# Reshaping a minibinder's interface with a DUF7831 domain-containing protein

The target, a DUF7831 domain-containing protein or one domain of it: MGFKIRYVKTYTADECRKAPNDIFVFGDNTVGKGKAPGAGQAVIRDEPNAFGVPTKVAPSNAASSFFSDKEEEIELVKSRLRELFKLGRQGKTLVFPEEGIGTGRAKMAEKSPKAFALMMDILENHFGVEFKKKPKRSTSSPSDSMEP

The starting design, a 93-residue minibinder: NEEEEEEEEEELELEIKFLKMFLEFLRNNPDVSEDELEEFFADEYDDDDAEFIMLIFKFYARQVKEGVMTKEEVIEIIEKQIKLAKKRLEELQ

The site was largely helical. It had a hydrophobic patch, formed by the target's Leu81, Phe85, Leu118 and Ile122, with basic residues alongside (Lys78, Arg82, Lys86, Arg89) and an acidic stretch at one edge (Glu71, Glu72, Glu75). The binder laid helix 3 across the patch and helix 4 against the acidic stretch, while helix 1 reached toward the basic residues.

All structures and binding changes described here were computed from predicted interfaces, and none was measured. Each design was made from, and compared with, the best one so far, called the parent.

## 1. E11L, F52M and K80Y

With E11L, F52M and K80Y together, the design ranked far worse than the parent. It had no reliable modelled pose, so only the old contacts offer clues. The binder's Glu11 had formed a salt bridge with the target's Lys86, Phe52 had rested against the target's Leu81, Arg82 and Phe85, and Lys80 had lain against the target's Glu71. The loss could not be assigned to any one swap.

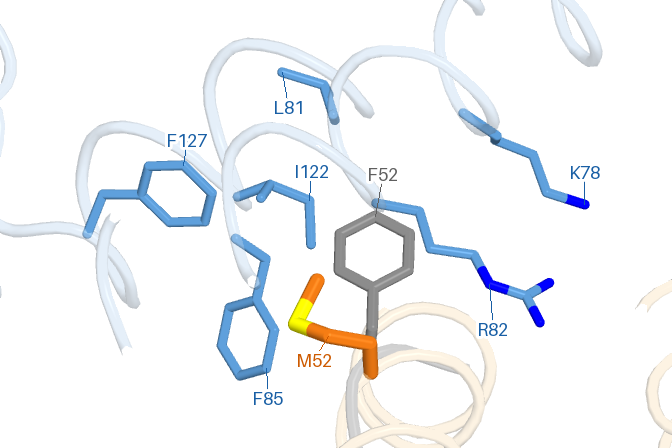
F52M laid onto the parent's pose, with the old side chain in gray, the new one in orange and target residues, including Leu81, Arg82 and Phe85, in blue. Dashes in these pictures mark polar contacts in a single prediction; the text counts only contacts that most of the models share.

## 2. L55I

L55I left the ranking about where it was. Like leucine, the binder's new isoleucine touched the target's Phe85 and His126. Nearby, the binder's Phe52 picked up the target's Ile122, while its Ile56 lost the target's Leu118. The position seemed to accept a differently branched hydrophobic side chain, without profiting from it. The parent was kept.

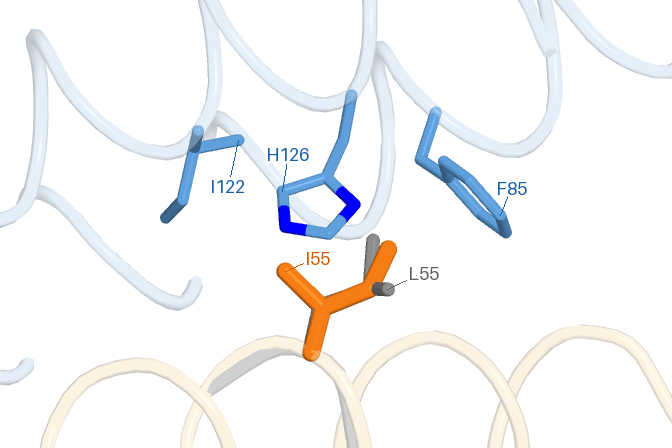
L55I with the target's Phe85, Ile122 and His126.

## 3. F52E

F52E was expected to reduce affinity sharply. No dependable pose emerged. The binder's phenylalanine had sat against the target's Leu81, Phe85 and Arg82, and although glutamate could in principle pair with that arginine, it would also bring a charge into hydrophobic surroundings. Losing the ring and stripping water from a carboxylate were both plausible costs.

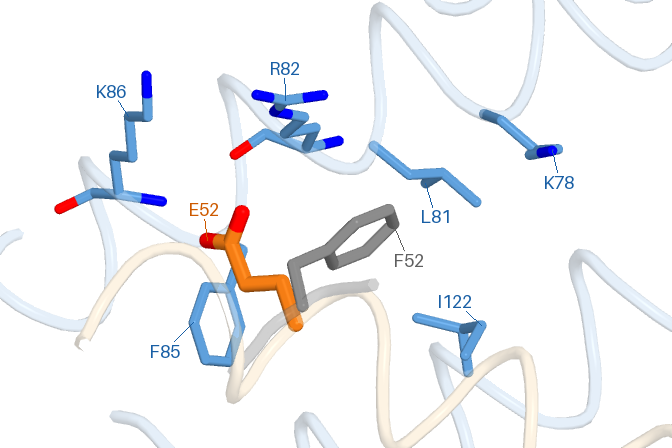
F52E laid onto the parent's pose, near the target's Leu81, Arg82 and Phe85.

## 4. F52L

The F52L design ranked far below the parent. It too lacked a trustworthy pose, even though leucine kept this helix 3 position nonpolar. Unwanted charge therefore could not be the whole explanation at position 52. More likely, the target's Leu81, Arg82 and Phe85 called for the size and flat face of an aromatic ring.

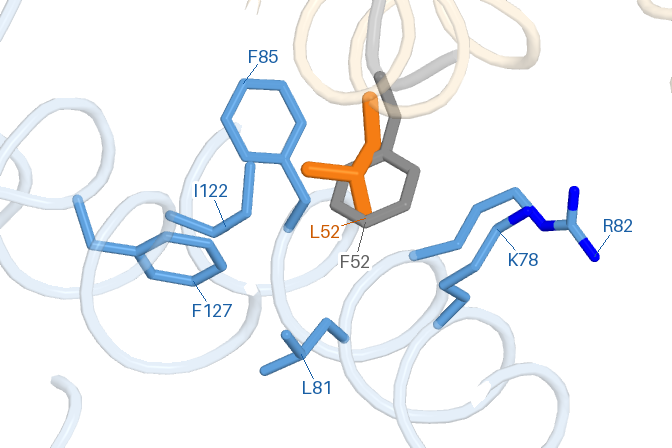
F52L among the target's Leu81, Arg82, Phe85 and Ile122.

## 5. D48E, F52N and I53A

Combining D48E, F52N and I53A gave a much worse ranking. The complex could not be modelled with confidence. In the parent, the binder's Asp48 had paired with the target's Arg89, whereas its Ile53 had only grazed the target's Arg82. Given the single swaps at position 52, replacing the ring with a small, polar asparagine was the likeliest cause, though this design did not isolate it.

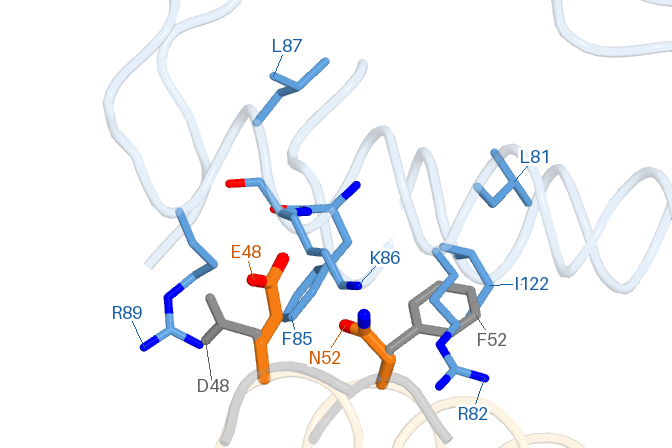
F52N and D48E laid onto the parent's pose, near the target's Leu81, Arg82, Phe85 and Arg89.

## 6. D48E, L55M and L84I

A design carrying D48E, L55M and L84I ranked about level with the parent. The binder's Glu48 lay against the target's Phe85 and Lys86, without aspartate's salt bridge to Arg89. Met55 preserved leucine's contacts with the target's Phe85 and His126. On helix 4, Ile84 retained the target's Glu71 and Glu72 and reached Glu75 as well. Gains and losses may have cancelled, and none of the swaps was kept.

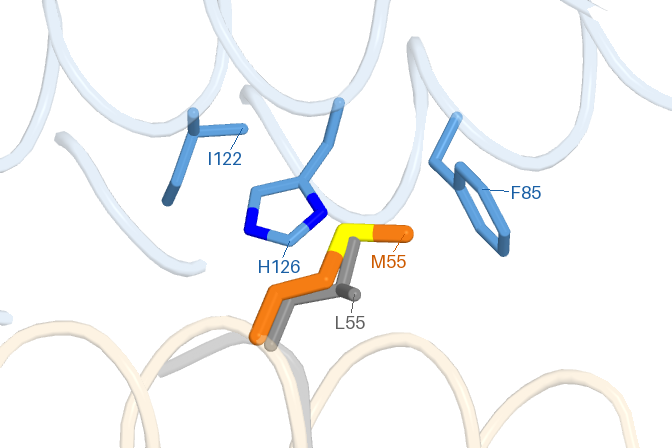
L55M with the target's Phe85, Ile122 and His126.

## 7. I53A

Trimming the binder with I53A made no real difference to the ranking. Isoleucine had merely brushed the target's Arg82, and alanine made no lasting contact. Elsewhere, the binder's Lys80 gained a salt bridge to the target's Glu71, with no net benefit. Despite being next to Phe52 in the sequence, position 53 apparently contributed little to the interface.

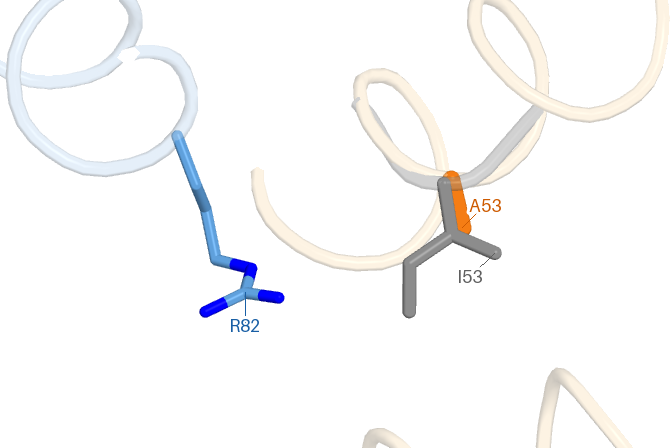
I53A beside the target's Arg82.

## 8. E11N

E11N was expected to leave affinity essentially unchanged. On helix 1, the binder's Glu11 had formed a salt bridge with the target's Lys86 but had also sat near the like-charged Glu83. Neutral asparagine gave up both relationships and only skimmed the target's Arg82. The lost attraction and the relieved repulsion may have roughly balanced, so the parent stayed.

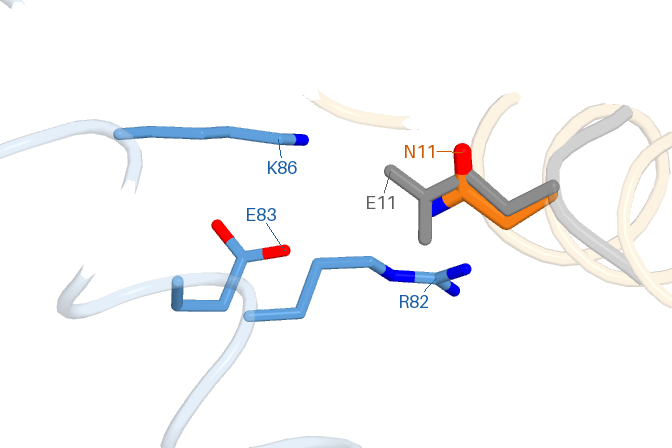
E11N near the target's Arg82, Glu83 and Lys86.

## 9. D48E

On its own, D48E ranked worse than the parent. The binder's aspartate had nestled against the target's Phe85 and Arg89 and formed a salt bridge with the arginine. Glutamate hardly reached either. The charge was the same, so the extra methylene probably put the carboxylate out of position. The salt bridge had also vanished in design 6, where the accompanying swaps may have offset the cost.

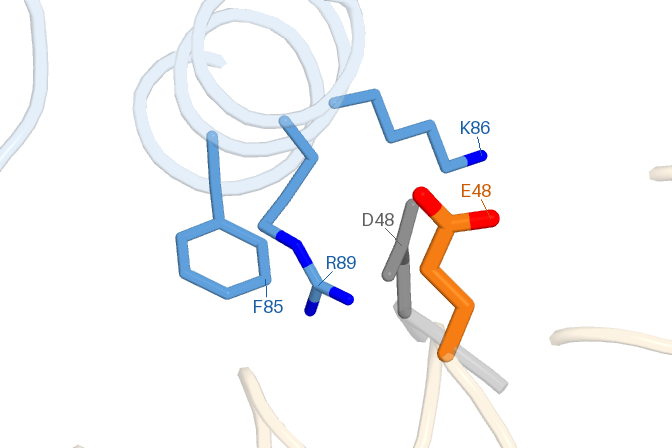
D48E with the target's Phe85, Lys86 and Arg89.

## 10. I53R

The ranking held roughly steady with I53R. Arginine lost isoleucine's faint touch on the target's Arg82 and found no stable partner, again suggesting a peripheral position. The binder's Asp48, meanwhile, traded its packing on the target's Phe85 and Arg89, and its salt bridge, for a backbone hydrogen bond with Arg89. The contacts did not explain why this cost so little when D48E had hurt.

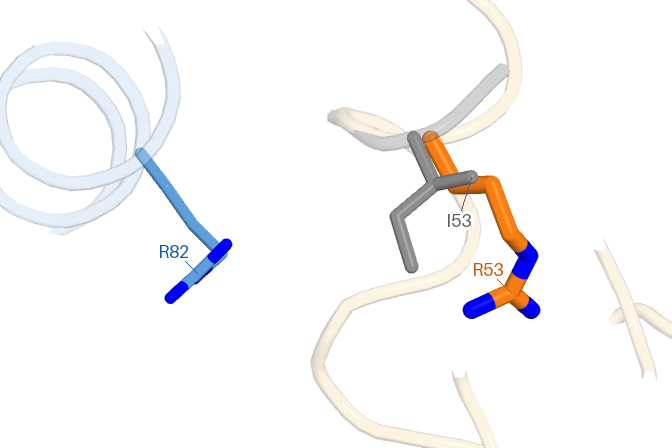
I53R beside the target's Arg82.

## 11. Q81S

Q81S was expected to enhance affinity, and this design became the parent. On helix 4, the binder's glutamine had leaned on the target's Glu75 and hydrogen-bonded to Lys78. Serine instead formed a hydrogen bond with Glu75, and the binder's Glu15 gained a salt bridge to the target's Arg82. A short hydroxyl side chain can donate to a carboxylate while giving up little flexibility, which may have suited this acidic edge.

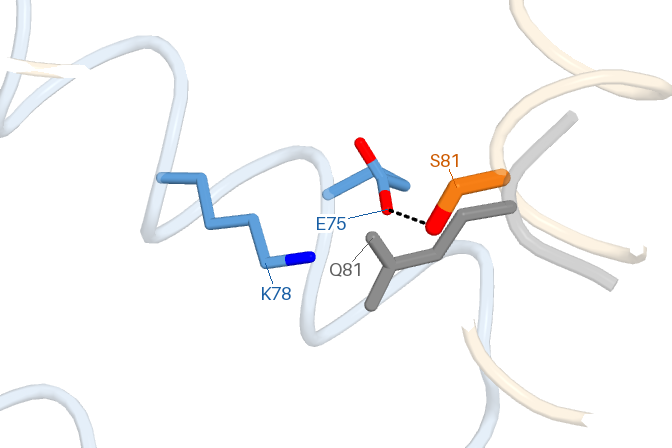
Q81S with the target's Glu75 and Lys78.

## 12. E15L, E51A and F59E

Together, E15L, E51A and F59E ranked far worse than the new parent. No credible pose was found. The binder's Glu15 and Glu51 had formed salt bridges with the target's Arg82 and Arg89, respectively, which leucine and alanine could not make. Its Phe59 had covered the target's Ala117, Leu118 and Asp121, where glutamate would face nonpolar side chains and a like charge. Any of these changes could have contributed.

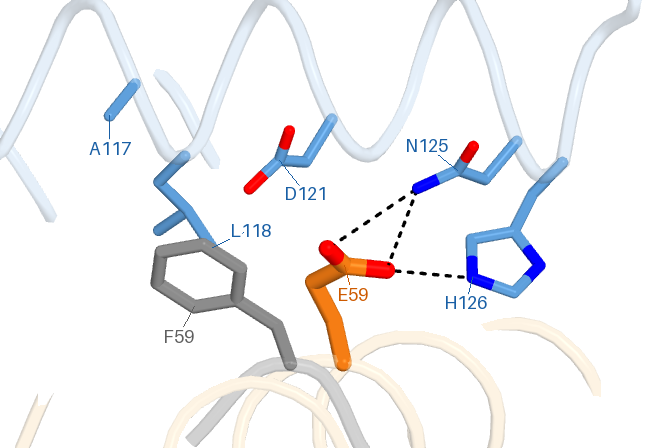
F59E near the target's Ala117, Leu118 and Asp121.

## 13. F52V

With F52V, predicted affinity fell steeply. Once more the binder had no convincing pose. Valine is hydrophobic, but it is much smaller than phenylalanine and less favorable in a helix, and it probably could not span the target's Leu81, Arg82 and Phe85. The result agreed with F52L: nonpolar character alone did not seem enough here.

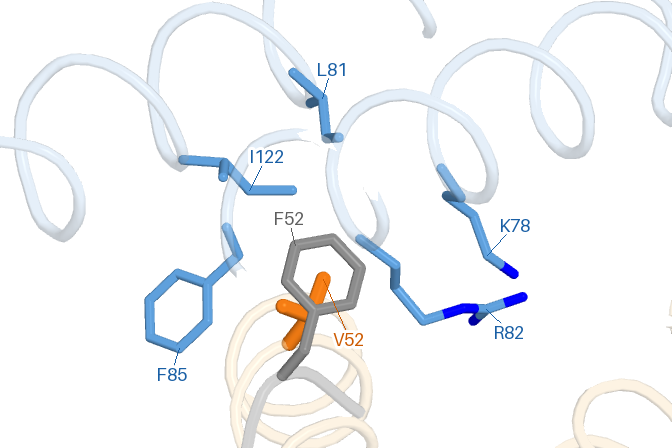
F52V laid onto the parent's pose, near the target's Leu81, Arg82 and Phe85.

## 14. I77S, L84I and A85H

The helix 4 swaps I77S, L84I and A85H ranked better as a set and were carried forward with Q81S. The binder's Ile77 and Ala85 had made no persistent target contacts. Now Ser77 hydrogen-bonded to the target's Glu71, His85 lay against Glu75, and Ile84 added Glu75 to leucine's contacts with Glu71 and Glu72. The binder's Tyr60 also gained a hydrogen bond to the target's Lys78.

Fuller coverage of the acidic edge plausibly accounted for the gain. No swap could take the credit alone, and L84I had already appeared in design 6 without an overall improvement.

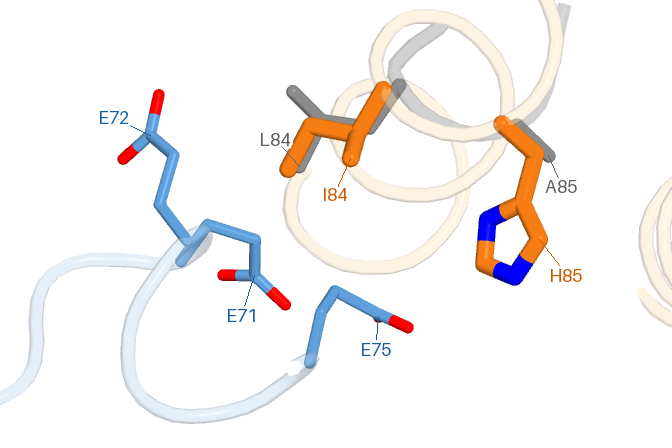
L84I and A85H with the target's Glu71, Glu72 and Glu75.

## 15. F59A, R62N and I84R

F59A, R62N and I84R were jointly expected to reduce affinity. The binder's Ala59 kept the target's Asp121 but lost Ala117 and Leu118, and its Ile56 lost Leu118 too. Asn62 made a hydrogen bond to the target's Asp121 where arginine had made a salt bridge. Arg84, despite its complementary charge, only rested against the target's Glu72.

New contacts arose from the binder's Phe52, Lys58 and Glu73 to the target's Phe127, His126 and Lys114, respectively, but evidently did not compensate. Uncovering Leu118 was one likely cost.

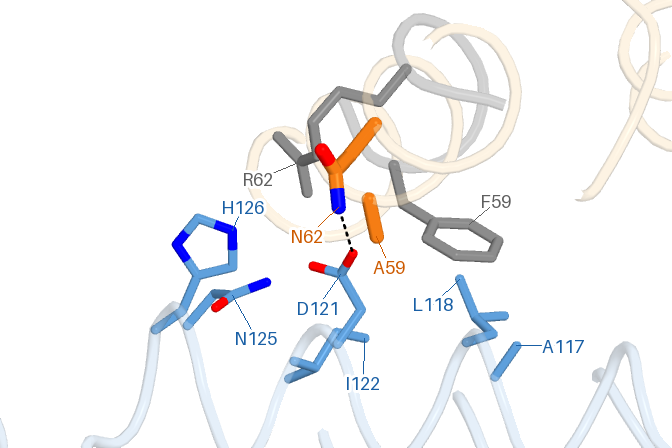
F59A and R62N with the target's Ala117, Leu118 and Asp121.

## 16. D49H, I56K and R62Q

The ranking dropped a long way with D49H, I56K and R62Q. No pose could be trusted. The binder's Asp49 had formed salt bridges with the target's Arg82 and Lys86, and its Arg62 with the target's Asp121. Ile56 had fitted against the target's Lys78, Leu118 and Ile122, so lysine would put a positive charge beside both hydrophobic residues and another lysine. These possible penalties could not be separated.

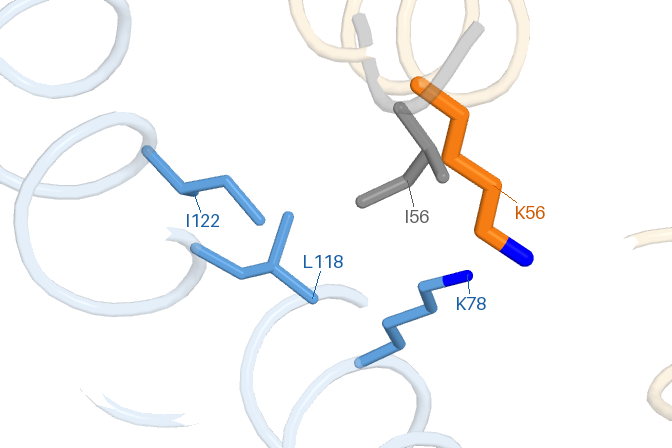
I56K near the target's Lys78, Leu118 and Ile122.

## 17. D46K, L55M and S77T

D46K, L55M and S77T produced a design that ranked much like the parent, which was retained. The binder's loop position 46 had no sustained target contact with either charge. Met55 held on to the target's Phe85 and His126 but lost a contact the parent made with Met1. Thr77 only grazed the target's Glu71, without serine's hydrogen bond. At the target's Lys78, the binder's Glu15 gained a salt bridge while Tyr60 lost its hydrogen bond, so the changes may have evened out.

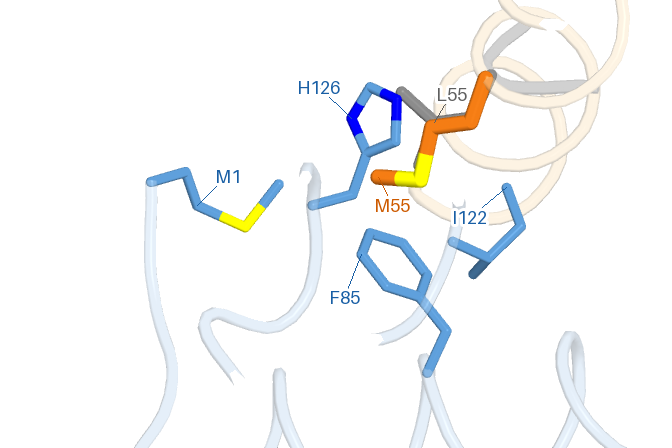
L55M with the target's Met1, Phe85, Ile122 and His126.

## The resulting binder

Design 14 was the best overall: NEEEEEEEEEELELEIKFLKMFLEFLRNNPDVSEDELEEFFADEYDDDDAEFIMLIFKFYARQVKEGVMTKEEVIESIEKSIKIHKKRLEELQ

It carried I77S, Q81S, L84I and A85H, all on helix 4. It ranked better than the starting design, and its interface was predicted with confidence.

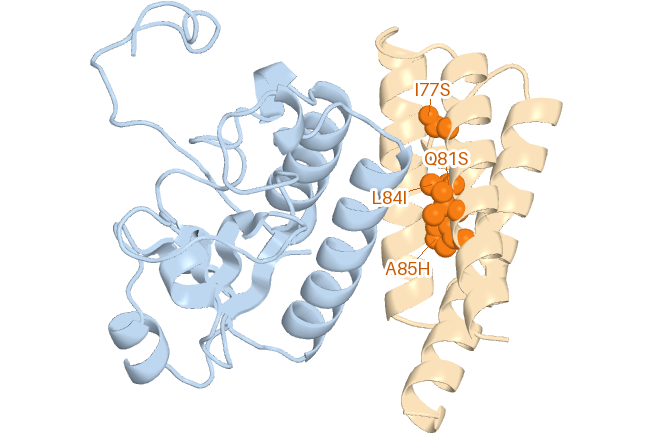
The whole final complex, with the target in pale blue, the binder in pale orange and the side chains that differ from the start as orange spheres.

## What this target wants from a binder

The predictions favored a hydrophobic face on helix 3, built around phenylalanine at position 52 against the target's Leu81, Arg82 and Phe85. Every design that replaced it ranked far worse, though no other aromatic was tried. The binder's Ile56 and Phe59 extended this face over the target's Leu118 and also looked worth keeping, on the weaker evidence of combined swaps. Position 55 accepted leucine, isoleucine or methionine.

Around that face, the modelled interface favored complementary charges: the binder's Asp48 and Glu51 for the target's Arg89, Asp49 for Arg82 and Lys86, and Arg62 for Asp121. Only Asp48 was tested alone, and it was preferred to glutamate. Binder positions 11 and 53, and apparently 46, were more forgiving.

The predicted gains came at the target's acidic edge. Serine at binder position 81, hydrogen-bonded to the target's Glu75, had the clearest support, while Ser77, Ile84 and His85 helped as a group. The predictions argued against shrinking the aromatic side chains, putting charges into the hydrophobic face, or assuming that a conservative swap would preserve a well-placed contact.